Q: Which surface of the target does this binder cover? The target is a cupin domain-containing protein from unclassified Pseudoxanthomonas, and the binder is a minibinder of 72 residues built from three helices.
Target sequence: MHRNVFLAAGALAIAVSVSSSAQDLVKTAGSGAKVILENDQVRVIELTVAPGKSTGTHTHGDHIIYFLTPGEALLTGPGKKPERRNIPQGHIEWASPVTHDTVNAGSAETRTLIIELKKPES
Starting binder sequence: SDFFDDDDVDFDELSRDDFIEFFRSFLGDRVSDANLDRFVSQASGERRRALIRAFADNYDDFRRIFERARRR

Here is the predicted structure of the unmutated complex.
């Protein structure tokens, strides 16, 4: 059944919890990821990344990113070339499910809010 | 009276402009108008419902979170 989910079963949209836990941002970013709210509807993470450090490669579901500081980041998705972004303070964006690494390529610490929306059962 | 619930539950009925104003109230003037417009445009269907439910059901927490974030 797991291979049918990979190949075309149409049901693979269901994330396998074990796989998600292995690549979860809180695990990969370590002490740089602080969970500040969590319940059955949301998880809010304050993410702090020192200059030159990365988040590690992690996987998100549907989520929102709000930038508390400006930043210069290198983002690397699976099979993609690194992309450099300069992001202003106060930028907010909606993000579909993604697996990526983010490096702080700037000279100052960055802080962001990651707001993960948990799906209701309906 | 009990026949009618307290009716802020109509968040699903917000117009686009009300939705924008709702989120502007958390984000303040740091977010550009163009950025907020794109953000709201991406919040349709299930995204919209989940976002509204999360912010409405956790309103005080999100007010505190964003107020702290704006103090710099």

A: It covers one face of the target's β-strands. The middle of that face is greasy: Ile36, Leu37, Val42, Val44, Ile64, Tyr66, Ile92, Leu113, Ile115 and Leu117, with Trp94 a broad aromatic surface to one side. Polar and charged groups surround it, including Asn39, Gln41, Glu46, Asp62, His91, Glu93 and Arg111. Nothing here is measured in a laboratory: the structures are computed, and each effect is called from how a structure prediction model scores the interface.

Q: Start with Phe62His/Ala69Glu. Both binder residues are on helix 3. What happens?

A: This edit is expected to hurt badly, so the starting design stays the running best. Before the edit, Phe62 sits against the target's Leu37, Val44 and Ile115, while Ala69 touches Leu68. Afterwards the model gives no pose reliable enough to read contacts from. A likely reason is that histidine is more polar than phenylalanine and suits that greasy patch less well, but the two changes are not separated.

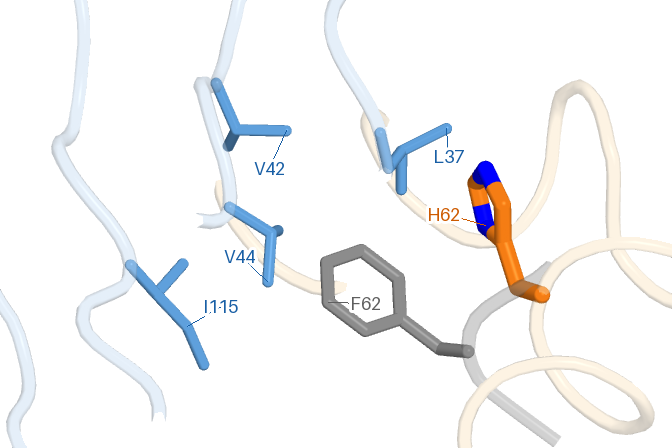
Close-up of Phe62His, with the old side chain in gray, the new one in orange and the target's Leu37, Val42, Val44 and Ile115 in blue. Only one of the repeated predictions is pictured each time, with dashes for its possible hydrogen bonds; a bond that most other predictions lack is treated as absent in the text.

Q: Next is Phe39Tyr/Arg47Tyr, on helices 2 and 3. Does the binder gain from two tyrosines?

A: No, it ranks far lower, and the running best is unchanged. Phe39 starts out touching the target's Ile64, Ile92, Glu93 and Trp94; Tyr39 keeps only Ile64 and Trp94. Arg47 has a salt bridge with the target's Asp62 and lies against Trp94. Tyr47 still meets Trp94 and adds Leu117, but it has no charge to offer Asp62. That lost charge pairing may be part of the cost, though the pair of edits can't be split.

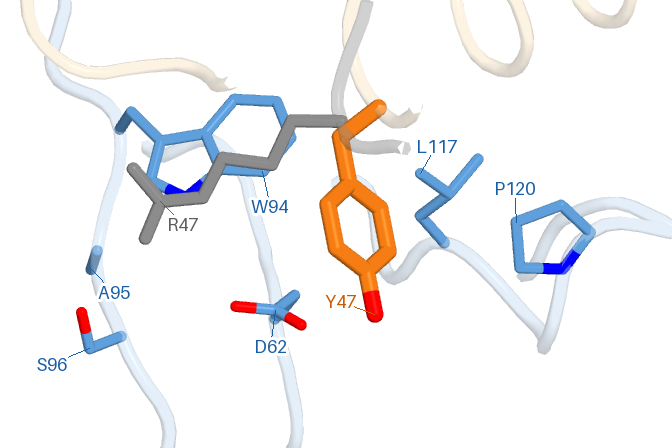
Close-up of Arg47Tyr, with the target's Asp62, Trp94, Ser96 and Leu117 among the residues drawn.

Q: Now Ala50Arg/Arg70Ile, both on helix 3. One adds a positive charge and the other removes one. How does it rank?

A: It ranks higher and becomes the running best. Ala50 only touches the target's Leu117. Arg50 forms a salt bridge with Asp62 and hydrogen-bonds to the backbone of Leu117. Arg70 has no steady contact with the target, whereas Ile70 rests against Tyr66. Arg47 gives up its own salt bridge with Asp62, so Arg50 takes over that pairing. Opposite charges meeting at Asp62 plausibly help, as may the greasier residue beside Tyr66, but the round doesn't say which matters more.

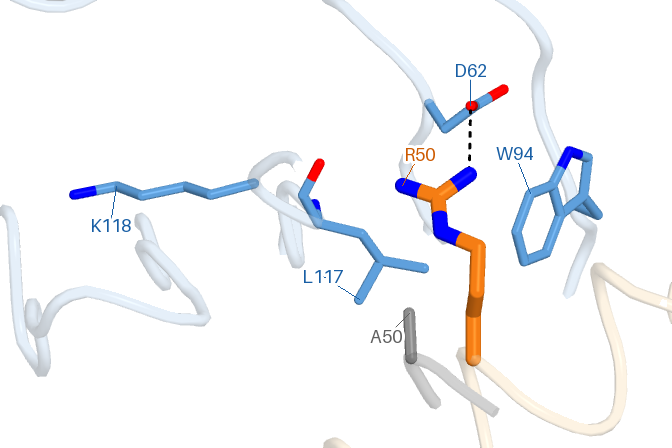
Close-up of Ala50Arg, with the target's Asp62, Trp94, Leu117 and Lys118 drawn.

Q: On that design, try Val40Phe/Arg47Lys, on helices 2 and 3.

A: The edit is predicted to bind better, and it is carried forward as the new running best. The contacts don't explain why. Position 40 has no steady contact with the target as either valine or phenylalanine. At position 47, arginine lies against the target's Trp94 and hydrogen-bonds to Ser96; lysine keeps the Trp94 contact and loses the hydrogen bond. The positive charge remains, but that accounts for no gain.

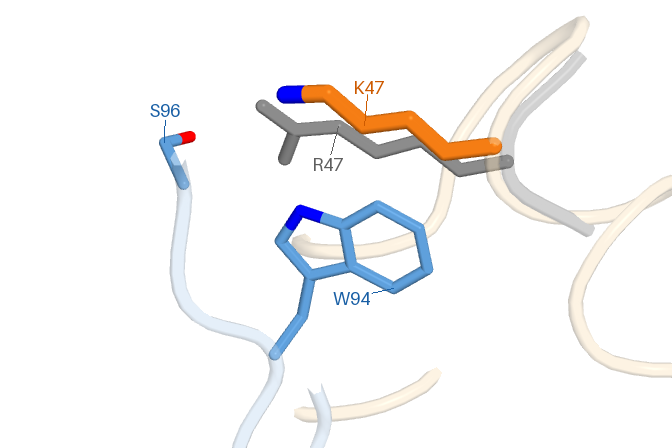
Close-up of Arg47Lys, with the target's Trp94 and Ser96 drawn.

Q: What about Asp61Tyr/Ile65Val/Arg72Asp, which reaches from helix 3 into the loop at the binder's end?

A: This one is predicted to diminish binding by a wide margin, so it is dropped. Tyr61 does well on paper: it keeps Asp61's contact with the target's Leu37, adds Ile36 and hydrogen-bonds to the backbone of Ile36. The other two lose ground. Ile65 touches Ile36, Leu37, Val44 and Leu113, but the smaller Val65 holds only Leu113. Arg72 has a salt bridge with Glu46, and Asp72, with the opposite charge, can't make it. Those losses probably outweigh the tyrosine's gains, though their shares are unknown.

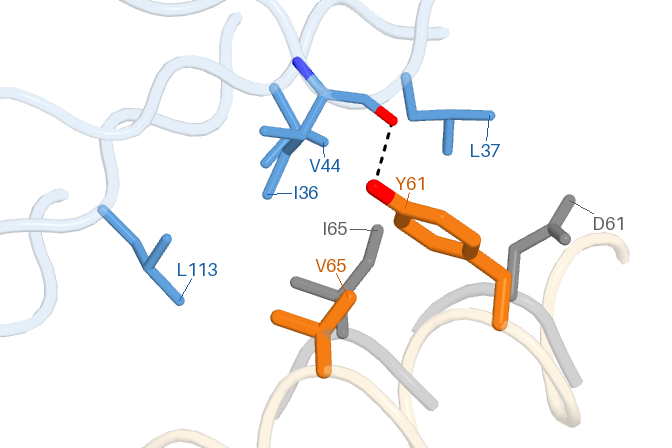
Close-up of Ile65Val and Asp61Tyr, with the target's Ile36, Leu37, Val44 and Leu113 drawn.

Q: Try Arg30Asn/Val31Ala/Leu51Val: two edits in the loop between helices 1 and 2, and one on helix 3.

A: It ranks about level with the running best, which stays in place. Arg30 and Val31 have only weak contacts at the target's Tyr66, Gln89, Gly90 and Ile92, and their replacements are just as loosely placed. Leu51 sits on Ile64; Val51 keeps that and also reaches Trp94. With so little changed at the interface, a flat result is unsurprising.

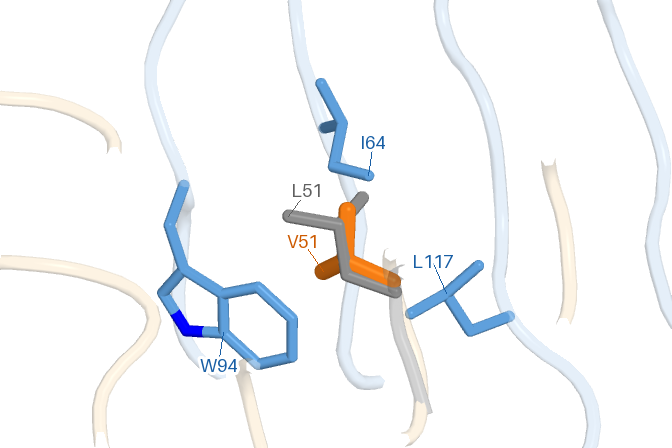
Close-up of Leu51Val, with the target's Ile64, Trp94 and Leu117 drawn.

Q: Keep Val31Ala and Leu51Val, leave Arg30 alone, and add Asn35Gln on helix 2. Does Val31Ala/Asn35Gln/Leu51Val do any better?

A: Yes, it ranks higher and becomes the running best. Asn35 hydrogen-bonds to the target's His91 and to the backbone of Ile92. The longer Gln35 switches to the backbone of Gln89 and rests on Gly90. Arg30 now makes backbone hydrogen bonds to Tyr66 and Gln89. Since Val31Ala and Leu51Val also appear in the level round before, Asn35Gln is a reasonable suspect for the gain. It isn't proven, because that round also carried Arg30Asn, which could have hidden a benefit.

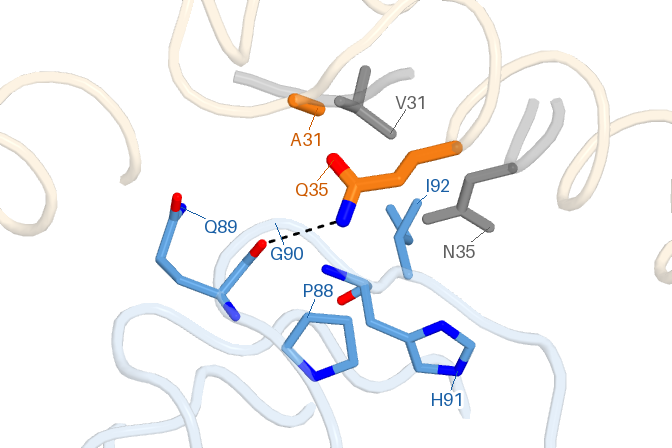
Close-up of Asn35Gln and Val31Ala, with the target's Pro88, Gln89, Gly90, His91 and Ile92 drawn.

Q: Next, Leu27Gln/Phe55Ile, on helices 1 and 3.

A: The edit is expected to hurt, and the running best stands. Leu27 rests against the target's Tyr66, and Gln27 hydrogen-bonds to that same residue instead. Phe55 touches Ile115, while Ile55 has no steady contact. The smaller side chain at 55 perhaps leaves the greasy Ile115 less well covered, but the change at 27 may also contribute.

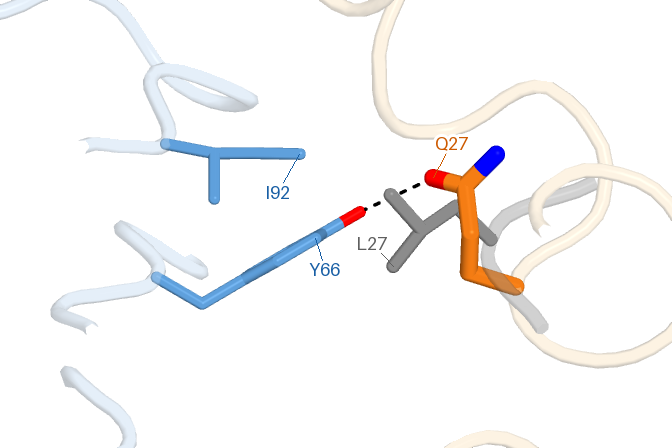
Close-up of Leu27Gln, with the target's Tyr66 and Ile92 drawn.

Q: How about Leu36Gln/Lys47Val, on helices 2 and 3?

A: It ranks far lower and is not kept. Leu36 only grazes the target's Ile92, and Gln36 has no steady contact. Val47 stays on Trp94, as Lys47 does, but carries no positive charge. Nearby, Arg50 loses its contact with Trp94, and Arg30 loses its backbone hydrogen bond to Tyr66. These shifts are small beside so large a predicted drop, so the contacts don't fully explain it.

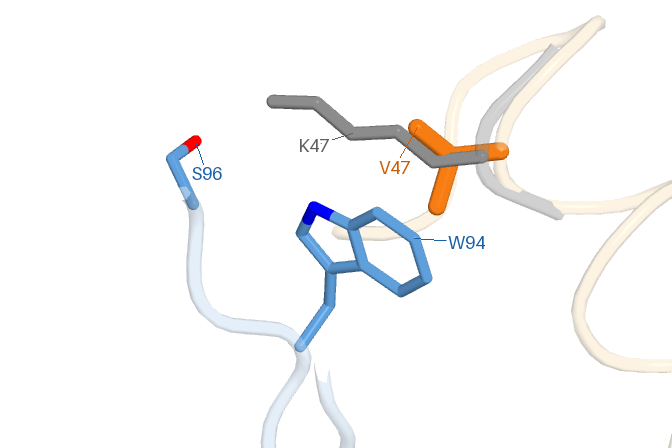
Close-up of Lys47Val, with the target's Trp94 and Ser96 drawn.

Q: Now Ile65Phe/Ala69Asp, both on helix 3, with a bulkier side chain and a new negative charge.

A: This is predicted to bind worse, so the running best doesn't change. Phe65 keeps the target's Ile36 and Leu113 and picks up Glu46 and Leu68, but loses Leu37. Asp69 gains a salt bridge with Arg111, yet it also sits near the like-charged Glu46. It gives up Ala69's contacts with Leu68 and Leu113 and its backbone hydrogen bond to Arg111. The nearby Glu46 may offset the new salt bridge, though Phe65 could equally be to blame.

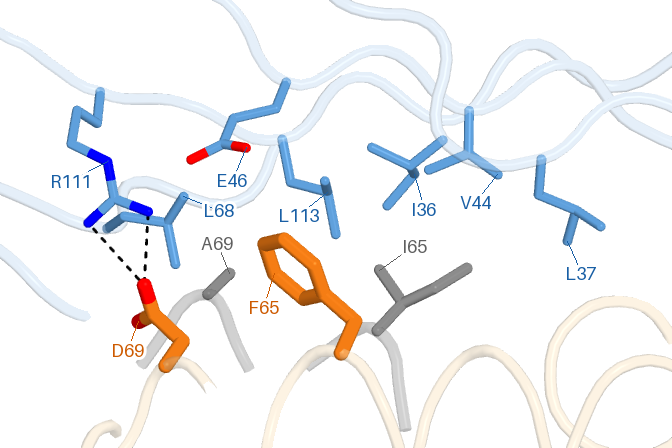
Close-up of Ile65Phe and Ala69Asp, with the target's Ile36, Leu37, Glu46, Arg111 and Leu113 among the residues drawn.

Q: If a charge goes in at 69, why not grease? Take Ala43Asn/Ala69Leu, in the loop before helix 3 and near that helix's end.

A: It ranks lower too, and is set aside. Leu69 still touches the target's Leu68 and Leu113, but the backbone hydrogen bond to Arg111 is gone. Position 43 only brushes Trp94 with either residue. Phe62 also loses Leu37 and Val42. The larger leucine may disturb a close fit, but the edits are not tested apart.

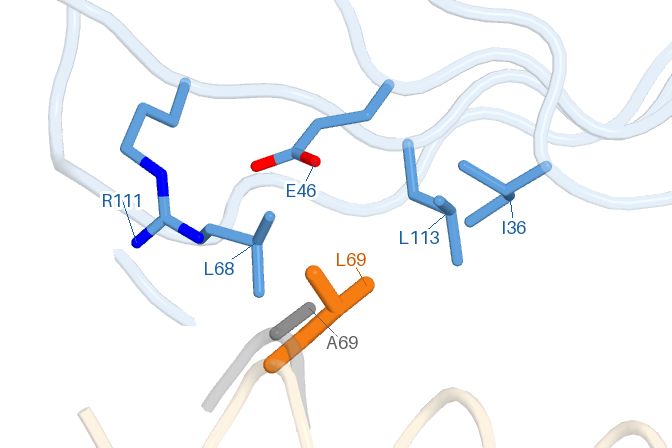
Close-up of Ala69Leu, with the target's Ile36, Glu46, Leu68, Arg111 and Leu113 drawn.

Q: Consider Arg50Ser/Phe66Trp, again on helix 3.

A: The pair is predicted to diminish binding, and the running best holds. Arg50 has its salt bridge with the target's Asp62 and also touches Trp94 and Leu117; Ser50 keeps only a weak contact with Leu117. Trp66 meets the same three residues as Phe66: Tyr66, Leu113 and Ile115. The visible loss is therefore at 50, where serine is short and uncharged, though a cost from the bulkier tryptophan can't be excluded.

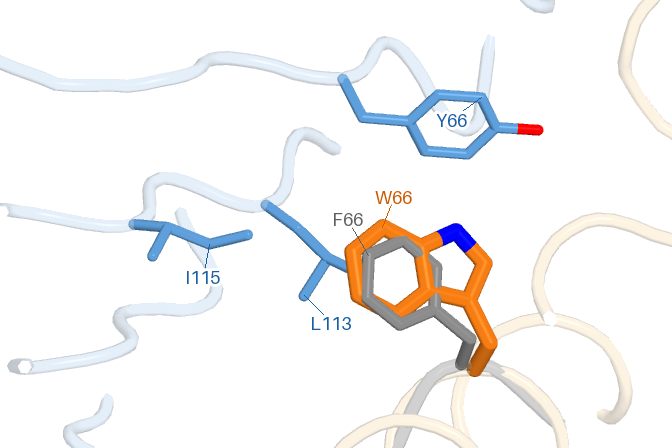
Close-up of Phe66Trp, with the target's Tyr66, Leu113 and Ile115 drawn.

Q: Then swap the two positive residues: Lys47Arg/Arg50Lys.

A: The ranking hardly moves, and the running best remains. Arg47 stays on the target's Trp94 and adds a hydrogen bond to Ser96. Lys50 keeps the salt bridge with Asp62 and the Trp94 contact, but no longer touches Leu117. Both positions keep their positive charge, which fits the flat result.

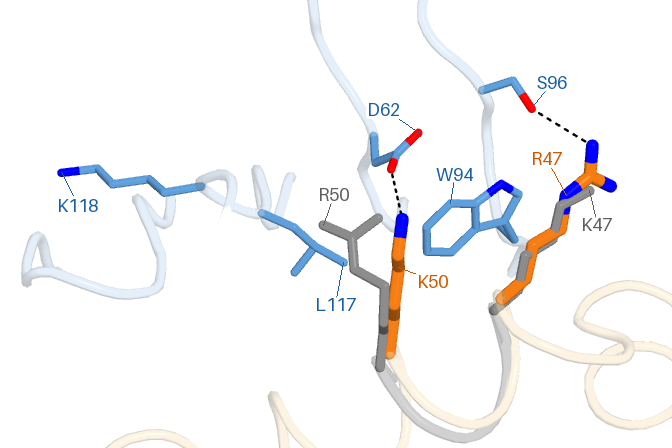
Close-up of Arg50Lys and Lys47Arg, with the target's Asp62, Trp94, Ser96 and Leu117 among the residues drawn.

Q: Arg38Lys/Asn58Asp looks mild, with one edit on helix 2 and one on helix 3. Is it?

A: Not by the prediction: it ranks far lower and is rejected. Asn58 hydrogen-bonds to the target's Asn39 and Gln41, while Asp58 keeps only Asn39. Arg38 merely grazes His91, and Lys38 has no steady contact. Arg50 also loses its salt bridge with Asp62, although Lys47 gains one there. The lost bond to Gln41 may matter, but the contacts seem too modest to explain the full drop.

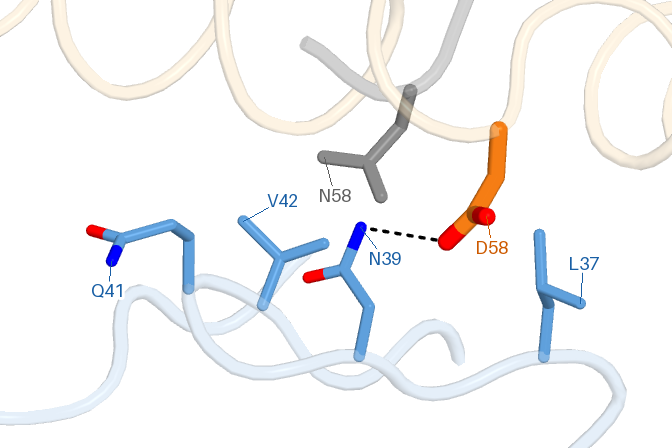
Close-up of Asn58Asp, with the target's Leu37, Asn39, Gln41 and Val42 drawn.

Q: Try Leu36Ile/Ala54Glu/Phe55Met, on helices 2 and 3.

A: It is expected to hurt, so it goes no further. Glu54 adds a hydrogen bond to the target's Asn39 and touches Gln41 and Val42, where Ala54 has only weak contacts. Met55 still meets Ile115, as Phe55 does, and Ile36 loses Leu36's faint touch on Ile92. Elsewhere, Arg30 loses its backbone hydrogen bonds to Tyr66 and Gln89, and Gln42 loses Trp94. New contacts at 54 evidently don't rescue the combination, and no single edit can be blamed.

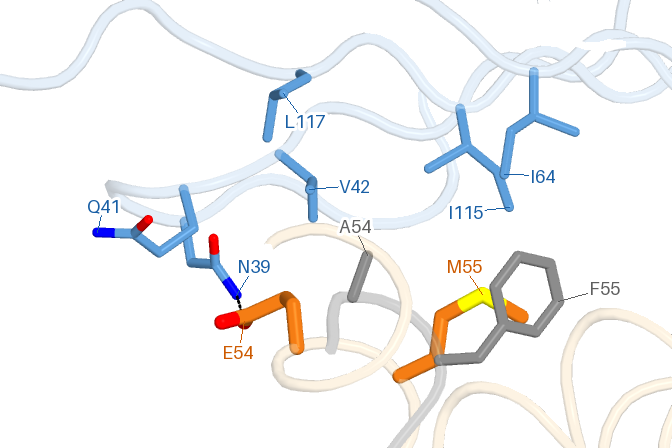
Close-up of Ala54Glu and Phe55Met, with the target's Asn39, Gln41, Val42 and Ile115 among the residues drawn.

Q: And Ala31Val/Asn58Leu/Phe62Ile, with one edit in the first loop and two on helix 3?

A: It ranks far lower, leaving the running best as it was. Leu58 touches the target's Asn39 but makes neither of Asn58's hydrogen bonds. Phe62 covers Leu37, Val42, Val44 and Ile115, whereas Ile62 only grazes Leu37. Position 31 is loosely placed either way. Losing polar partners at 58 and greasy coverage at 62 plausibly accounts for much of the drop, in unknown proportion.

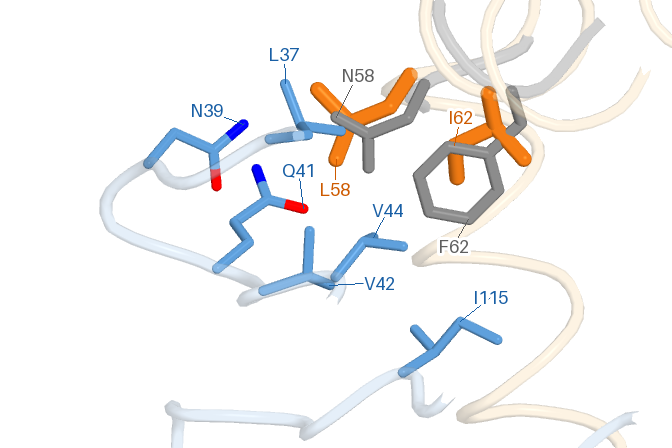
Close-up of Asn58Leu and Phe62Ile, with the target's Leu37, Asn39, Gln41, Val42, Val44 and Ile115 drawn.

Q: Which design is best overall, then?

A: It is the one carrying Val31Ala/Asn35Gln/Val40Phe/Arg47Lys/Ala50Arg/Leu51Val/Arg70Ile, and it ranks far higher than the start. Whether it really binds is unknown.
Final binder sequence: SDFFDDDDVDFDELSRDDFIEFFRSFLGDRASDAQLDRFFSQASGEKRRRVIRAFADNYDDFRRIFERAIRR

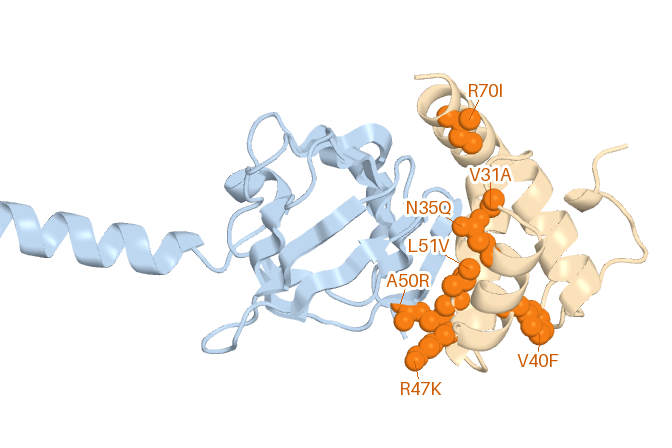
The whole final complex, with the target in pale blue, the binder in pale orange and the side chains that differ from the start as orange spheres.

Q: What does this target want from a binder?

A: The predictions favor a greasy helix 3 over the strands, framed by well-placed polar and charged groups. Phe62 carries much of the centre, and both His and Ile there appear in heavily losing rounds. Ile65, Phe55 and Phe66 cover neighbouring greasy residues; every replacement tried at these positions sits in a losing combination, so keeping them is the safer choice. The same caution applies to Leu27 and Phe39 on the other helices.

Near the target's Asp62, position 50 favors a long, positively charged side chain: Arg arrives with a gain, Lys in a level round and Ser in a losing one. Position 47, against Trp94, does well as Lys or Arg, while Tyr and Val come with large losses. At 58, Asn fits the polar pair Asn39 and Gln41 better than Asp or Leu seems to. Gln35, reaching the backbone of Gln89, is promising but not isolated.

What should be avoided is polar residues or trimmed side chains over the greasy centre, and the loss of positive charge near Asp62. Position 69 is best left as Ala, since Glu, Asp and Leu all come with losses. A new contact alone is no guarantee either: Tyr61, Asp69 and Glu54 each gain one in rounds that rank lower.